# Reviewing an antibody interface with the toxin RelE

This site on the addiction module toxin RelE, from Rhodospirillales, posed a problem of mixed chemistry. One helix carried an aspartate and lysines close to nonpolar alanine and methionines, with an acidic loop nearby. An antibody Fv had to cover the greasy surface without leaving buried charges unpaired.

Target sequence: MHSVIETPIFTKRADALLSREERAELIRLLAENPRQGDVIPGTGGVRKLRFAGLSRGKRGGVRVIWYVASDRIPVYALLIYGKNEQDDLTPDQKKAMTSMAERIKRSDQGGT

Starting design: VH: QVQLVQSGAEVKKPGSSVKVSCKASGGIFELYAIHWVRQAPGQGLEWMGEIALFFGLTDYNQRFKGRVTITADESTSTAYMELSSLRSEDTAVYYCARTEARKKGKIKMIWGQGTLVTVSS VL: DIVMTQTPLSLSVTPGQPASISCRSSQSLVSSDGNSFLHWYLQKPGQSPQLLIYEVSKRASGVPDRFSGSGSGTDFTLKISRVEAEDVGVYYCMQSSGPESTFGQGTKLEIK

Co-folded model of the target and the binder:
Amino acid sequence: MHSVIETPIFTKRADALLSREERAELIRLLAENPRQGDVIPGTGGVRKLRFAGLSRGKRGGVRVIWYVASDRIPVYALLIYGKNEQDDLTPDQKKAMTSMAERIKRSDQGGT
Amino acid sequence: QVQLVQSGAEVKKPGSSVKVSCKASGGIFELYAIHWVRQAPGQGLEWMGEIALFFGLTDYNQRFKGRVTITADESTSTAYMELSSLRSEDTAVYYCARTEARKKGKIKMIWGQGTLVTVSS
Amino acid sequence: DIVMTQTPLSLSVTPGQPASISCRSSQSLVSSDGNSFLHWYLQKPGQSPQLLIYEVSKRASGVPDRFSGSGSGTDFTLKISRVEAEDVGVYYCMQSSGPESTFGQGTKLEIK
Repeated sequence: MHSVIETPIFTKRADALLSREERAELIRLLAENPRQGDVIPGTGGVRKLRFAGLSRGKRGGVRVIWYVASDRIPVYALLIYGKNEQDDLTPDQKKAMTSMAERIKRSDQGGT
Repeated sequence: QVQLVQSGAEVKKPGSSVKVSCKASGGIFELYAIHWVRQAPGQGLEWMGEIALFFGLTDYNQRFKGRVTITADESTSTAYMELSSLRSEDTAVYYCARTEARKKGKIKMIWGQGTLVTVSS
Repeated sequence: DIVMTQTPLSLSVTPGQPASISCRSSQSLVSSDGNSFLHWYLQKPGQSPQLLIYEVSKRASGVPDRFSGSGSGTDFTLKISRVEAEDVGVYYCMQSSGPESTFGQGTKLEIK
């Protein structure tokens, strides 16, 4: 079982987008199933999924972006946004996620 | 809908600094990166650096790293680029730009109007 | 840094004829999954630049389908199937694969 580390932007946006109950469910899903969803091409293993939350049909759901390097380190919840805000990641967002994933991976492999 | 409005033209002496602002309207400011690109008269585009607000990451073109500082103020939705130790070859139009993922999967890039900085003695 | 070299540096094209612009990088732009962060911009006379193509072949919002991009590794191509008067300007390729992004020198397109 993994712990989940949130980036500051993930925390801020998750608090704005999700109820307390939905937030707890999302964190549980990431902790229990960290290799679910789809890998984002060109990011070195950053993953995405659509989380509809607990209130069916009331809103479009959110896109959740996270990374897991190994079973030995936490899951990193990187970004969350509403489908109404954007549909796909920009090249800039992908570049930054690649950079974060490499930093996390290097930390796991070499202790640095 | 989304706009990037830059500060006005400046005339500077060699050795001084300039700080150009780029105010964003529309969208969620902290979800984006802001790029800074310059163009000297009659020349091509030159990438100066960027700030990825969502992770607090900055990257610089090595040609400028010691002279360029890119910052942002989330409360005013404004990015800044400061270039120090100005030289005559720094005379250029300076642009800020932001890439956005629109609803329905389309990517669009929004550019500021440009800021002319003239460095002359 | 990664040097981007465009050819030709200028084109003069009869309206309705195709145009092709080549861009070479000094290093491979291929990510681990085959995606490349290679983009094309157009700067029309007197205007700010605009994004045409991102990630090799994806058209930006509002870009006509007569514009297409292709390539891999170090070699990339922008094609215009039928040049129109509004296509006049300077075309730039740009890479964003590493922390530093770089533009090509530009290719000026004029109408005969």

Structures and outcomes alike came from a computer model's assessment of the interface, and none was measured. Numbering is sequential along each chain, and binder residues are marked heavy or light.

At the start, heavy F54 and F55 lay against the nonpolar patch around target I9 and A96. Along the helix, heavy H35 hydrogen-bonded to target D92, while light E55 and heavy E50 formed salt bridges with target K94 and K95, respectively.

## Candidate 1

Three heavy mutations, T to W at position 99, E to P at position 100 and K to A at position 104, made the modelled interface deteriorate sharply. Heavy T99 had rested on target T90, while the other two had only grazed the target. No reliable pose emerged, so crowding by tryptophan or loop strain from proline remained conjecture.

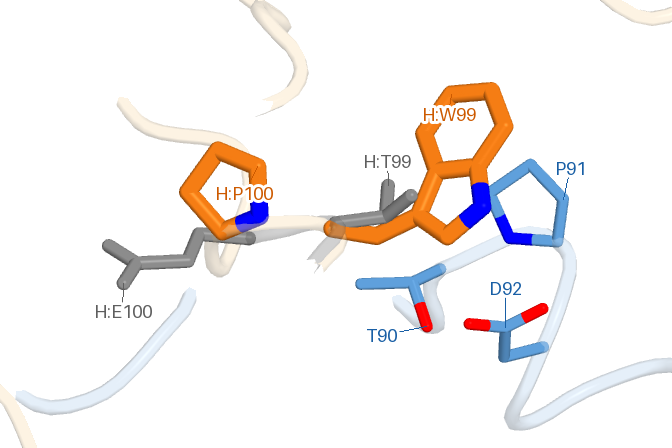
Heavy T to W at position 99 and E to P at position 100 near target T90, P91 and D92, with old side chains gray, new ones orange and target residues blue. In every panel, a dashed line is a polar contact in that particular model; some don't hold up in repeat predictions, and the text doesn't count them.

## Candidate 2

With heavy G to A at position 105 and light H to P at position 39, the modelled interface deteriorated. Heavy G105 had made a backbone hydrogen bond to target D87, and light H39 had leaned on target P91. Neither replacement held a steady contact, and the binder sat differently. Losing glycine or adding proline restricts a backbone, so either could have been responsible.

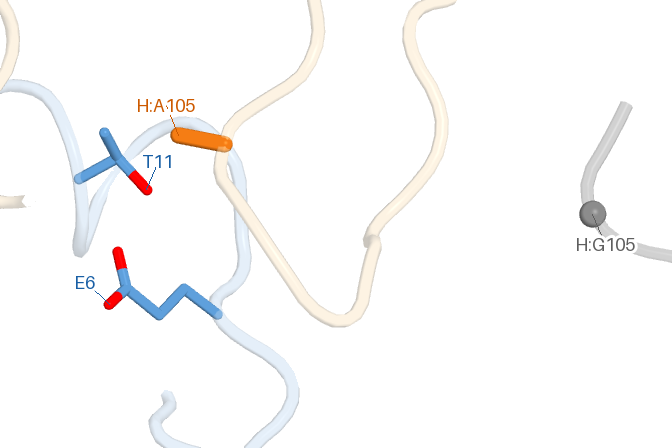
Heavy G to A at position 105 with target E6 and T11, the old binder overlaid on the new pose.

## Candidate 3

The heavy chain took E to I at position 30, A to L at position 52 and A to I at position 101, and the modelled interface deteriorated severely. The binder could not be placed with confidence. Isoleucine could not reproduce the salt bridge from heavy E30 to target K12, and the alanines' bulkier replacements may have fitted poorly beside target A96, Q86 and D88.

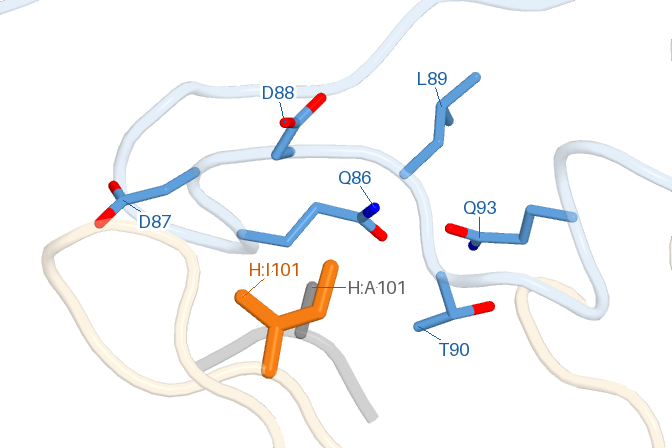
Heavy A to I at position 101 near target Q86, D87, D88 and T90.

## Candidate 4

Light E to R at position 55 and light S to D at position 96 brought a large deterioration in the modelled interface. Light E55 had paired with target K94, whereas light S96 had only brushed target K95. No dependable pose remained, but repulsion was plausible, since arginine added positive charge where light K58 already lay near target K94.

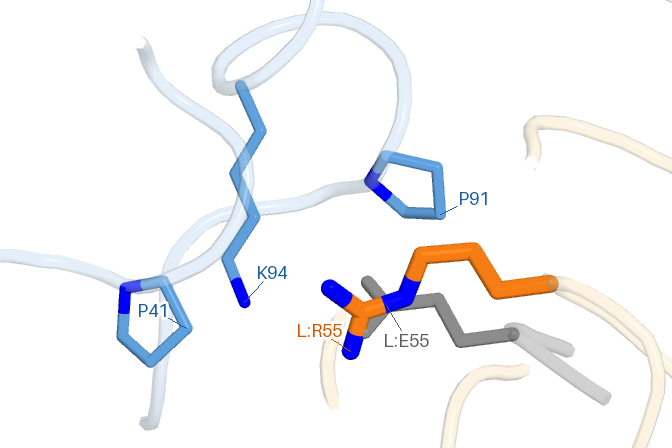
Light E to R at position 55 near target P41, P91 and K94.

## Candidate 5

After heavy A to H at position 33 and heavy A to K at position 101, the modelled interface deteriorated. The histidine stayed against target D92 and added a hydrogen bond to its backbone, while the lysine kept alanine's contacts with target Q86 and D88. The contacts did not explain the decline.

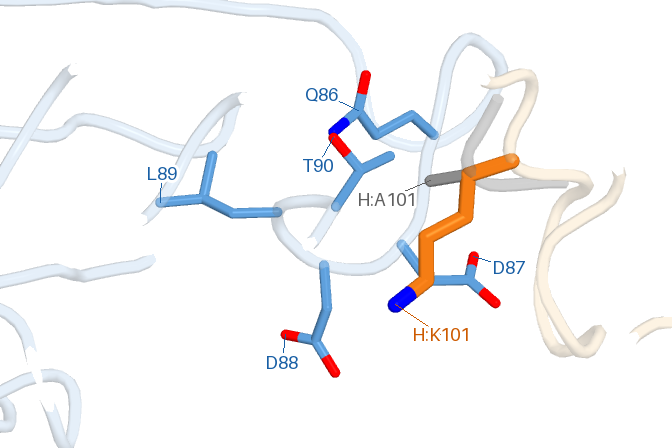
Heavy A to K at position 101 near target Q86, D87 and D88.

## Candidate 6

This candidate combined heavy F to L at position 55, R to K at position 102 and K to L at position 104, and its modelled interface deteriorated. Heavy L55 retained target A96, M97 and M100 but no longer reached I9 or L78. Heavy K102 stayed marginal, and heavy L104 gained a backbone hydrogen bond to target D87. Losing the ring's broad coverage seemed the likeliest cost.

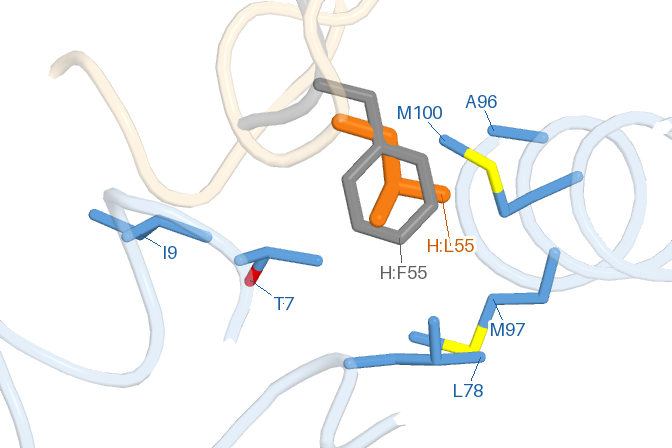
Heavy F to L at position 55 among target I9, L78, A96, M97 and M100.

## Candidate 7

Heavy L to E at position 57, heavy A to H at position 101 and light E to Y at position 55 caused the modelled interface to deteriorate greatly. The pose was too uncertain to interpret. As in candidate 4, the acidic partner of target K94 was gone, although a new charge near target A96 or a ring beside target Q86 could also have contributed.

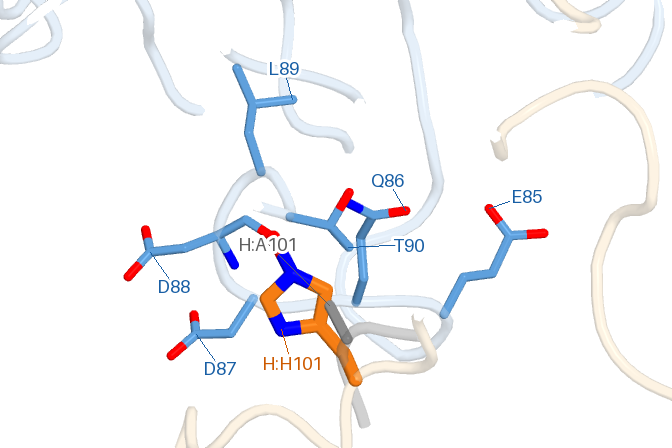
Heavy A to H at position 101 near target E85, Q86, D87 and D88.

## Candidate 8

With heavy A to T at position 33 and heavy T to L at position 99, the modelled interface improved. Heavy T33 stayed against target D92, while heavy L99 extended its position's contact from target T90 to P91 and D92. Leucine probably filled the space at the start of the helix better, though its effect was not isolated. Both mutations were carried forward.

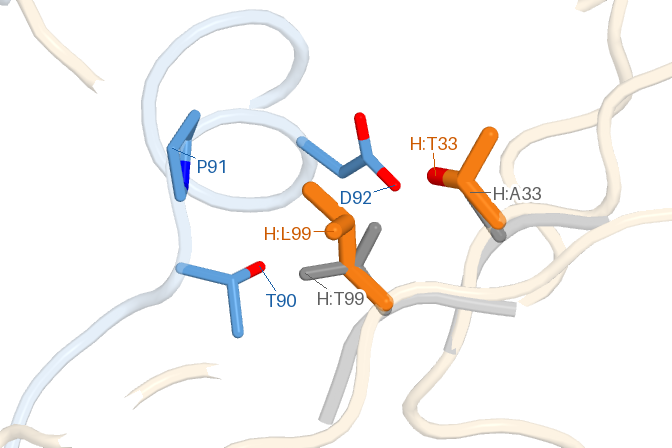
Heavy T to L at position 99 and A to T at position 33 near target T90, P91 and D92.

## Candidate 9

Heavy T to I at position 58 and light N to Y at position 35 improved the modelled interface over the best design so far. Light N35 had touched target P41, and tyrosine covered G42 as well, perhaps because a flat ring suits the exposed backbone of a proline and glycine loop. Heavy position 58 made no steady contact in either form, but neighbouring heavy L57 gained one with target A96, so an indirect contribution was possible. Both mutations were kept.

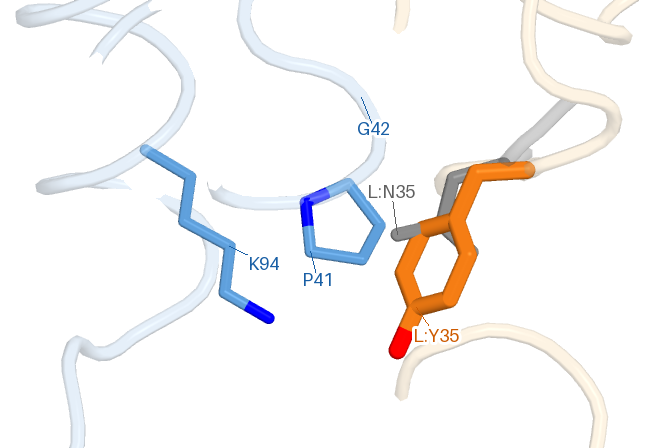
Light N to Y at position 35 near target P41, G42 and K94.

## Candidate 10

The mutations were heavy L to M at position 57, heavy L to H at position 99 and light E to D at position 100, and the modelled interface deteriorated. Heavy H99 preserved leucine's contacts and added a hydrogen bond to target D92. However, heavy M57 only skimmed target A96 and M100, where leucine had packed, and light D100 lost a faint contact with target K95. Looser packing, or the cost of burying polar histidine, may have outweighed the new bond.

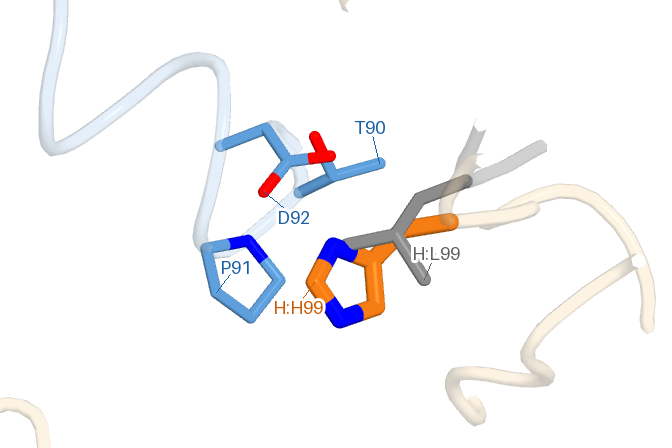
Heavy L to H at position 99 near target T90, P91 and D92.

## Candidate 11

Changing heavy T to R at position 33, E to D at position 50 and G to N at position 105 made the modelled interface deteriorate. Heavy R33 hydrogen-bonded to the backbone of target D92 but brought positive charge near target K95, just as the shorter heavy D50 lost the salt bridge to that lysine. Heavy N105 also gave up the backbone bond to target D87. Any of these could have mattered.

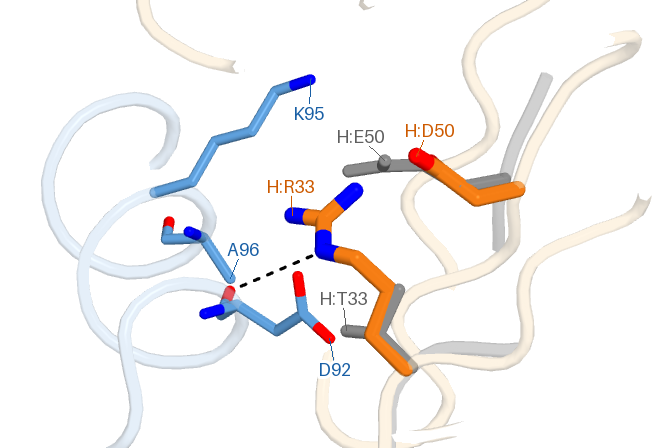
Heavy T to R at position 33 and E to D at position 50 near target D92, K95 and A96.

## Candidate 12

When heavy L to E at position 99, heavy A to L at position 101 and light P to K at position 99 were combined, the modelled interface deteriorated. The binder shifted: heavy E99 met target P8, heavy L101 met target I5, T7 and Y76, and light K99 lost the backbone bond to target K95. Placing an acid beside target D92 may have disfavored the earlier pose.

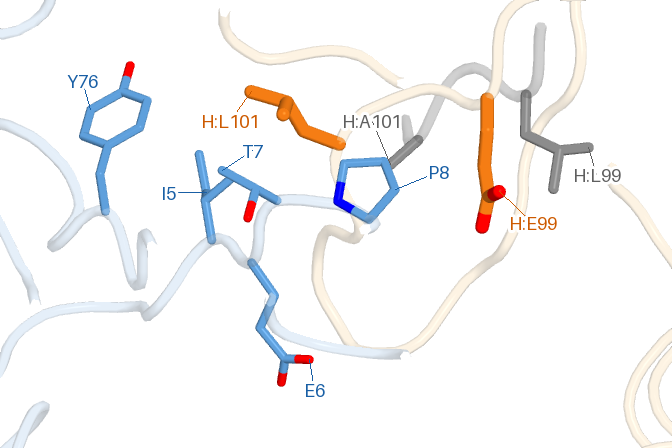
Heavy A to L at position 101 and L to E at position 99 with target I5, T7, P8 and Y76, the old binder overlaid on the new pose.

## Candidate 13

The heavy chain took F to M at position 54, G to D at position 56 and A to P at position 101, and the modelled interface improved. Heavy M54 kept target Q93 and M97 and traded I9 and A96 for L79. Heavy P101 added target T90 to the existing Q86 contact, while heavy position 56 still had no steady partner. Flexible methionine may have fitted the patch better, or proline may have steadied its loop. All three entered the best design so far.

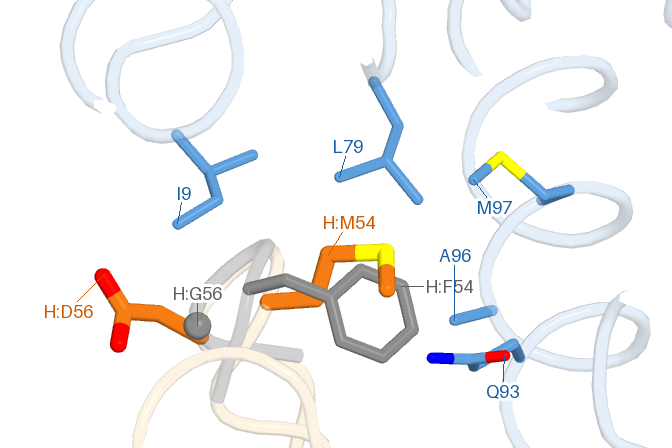
Heavy F to M at position 54 and G to D at position 56 with target I9, L79, Q93 and M97.

## Candidate 14

Heavy I to F at position 28 and heavy F to Y at position 55 left the modelled interface about the same. Heavy F28 settled against target R13, which isoleucine had only grazed. Heavy Y55 kept phenylalanine's contacts and hydrogen-bonded to the backbone of target L78, perhaps just repaying the cost of removing water from its hydroxyl. Neither mutation was kept.

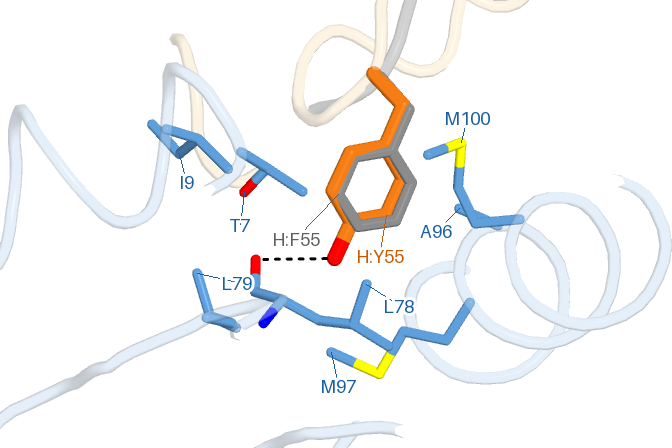
Heavy F to Y at position 55 among target T7, I9, L78, M97 and M100.

## Candidate 15

With heavy H to R at position 35, light S to Q at position 31 and light P to Q at position 99, the modelled interface held roughly level. Heavy R35 lost the hydrogen bond to target D92, and light Q31 remained peripheral. Light Q99 kept the backbone bond to target K95, though light G98 lost its own. New packing elsewhere, including heavy E30 on target I9, may have compensated. The best design so far stood.

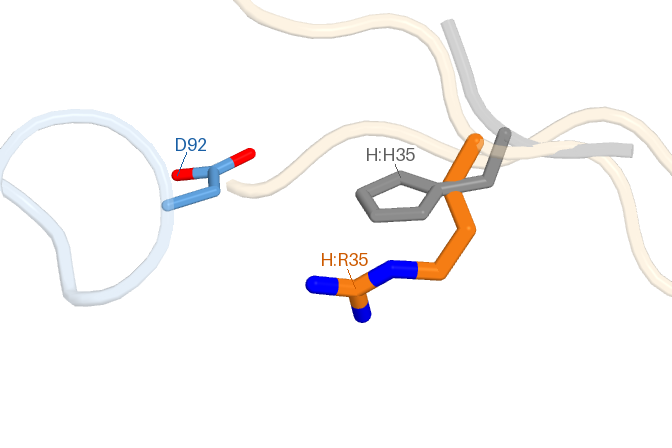
Heavy H to R at position 35 near target D92.

## Candidate 16

Heavy M to V at position 54 and light F to H at position 37 made little difference to the modelled interface. Valine kept target L79 and exchanged Q93 and M97 for I9. Histidine only brushed target G42, where phenylalanine had covered G42 and K94. Both positions appeared tolerant, and neither mutation was adopted.

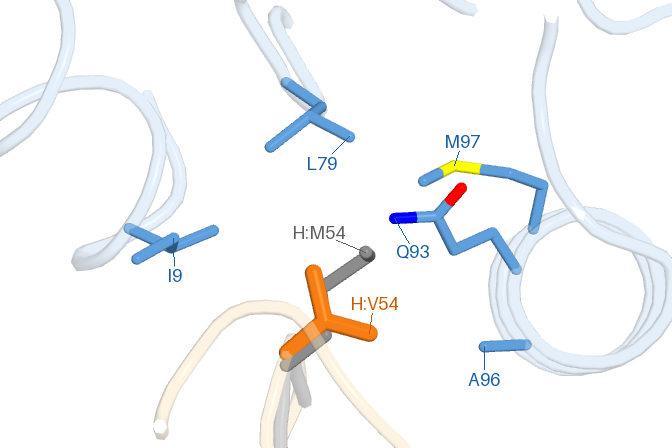
Heavy M to V at position 54 near target I9, L79, Q93 and M97.

## The final design

Candidate 13 was the best overall, combining its mutations with those of candidates 8 and 9. Its modelled interface was greatly improved over the start and was predicted with confidence.

Final sequence: VH: QVQLVQSGAEVKKPGSSVKVSCKASGGIFELYTIHWVRQAPGQGLEWMGEIALMFDLIDYNQRFKGRVTITADESTSTAYMELSSLRSEDTAVYYCARLEPRKKGKIKMIWGQGTLVTVSS VL: DIVMTQTPLSLSVTPGQPASISCRSSQSLVSSDGYSFLHWYLQKPGQSPQLLIYEVSKRASGVPDRFSGSGSGTDFTLKISRVEAEDVGVYYCMQSSGPESTFGQGTKLEIK

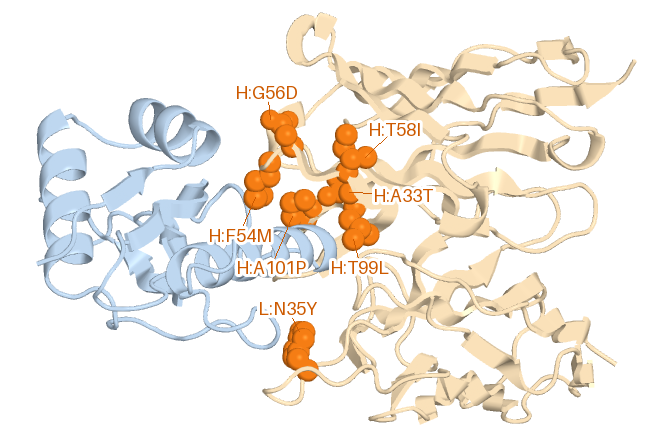
The whole final complex, with the target pale blue, the binder pale orange and side chains that differ from the start as orange spheres.

## What this target wants from a binder

The predictions favored fitted packing bordered by matched charges, although mutations always came in groups, so each preference was an inference. An aromatic ring at heavy 55 spanned the patch around target I9, L78, M97 and M100, while heavy 54 accepted several nonpolar shapes. The favored designs placed leucine at heavy 99 against target P91 and D92, and tyrosine at light 35 over target P41 and G42. They kept compact residues at heavy 33 and 101, ending with threonine and proline, and glycine at heavy 105 for its backbone bond to target D87. Glutamates at heavy 30, heavy 50 and light 55 paired with target K12, K95 and K94, respectively.

The predictions disfavored candidates that replaced those glutamates or that glycine, put large side chains at heavy 33 or 101, or placed tryptophan, histidine or glutamate at heavy 99. An extra hydrogen bond was not, by itself, a good sign of stronger predicted binding.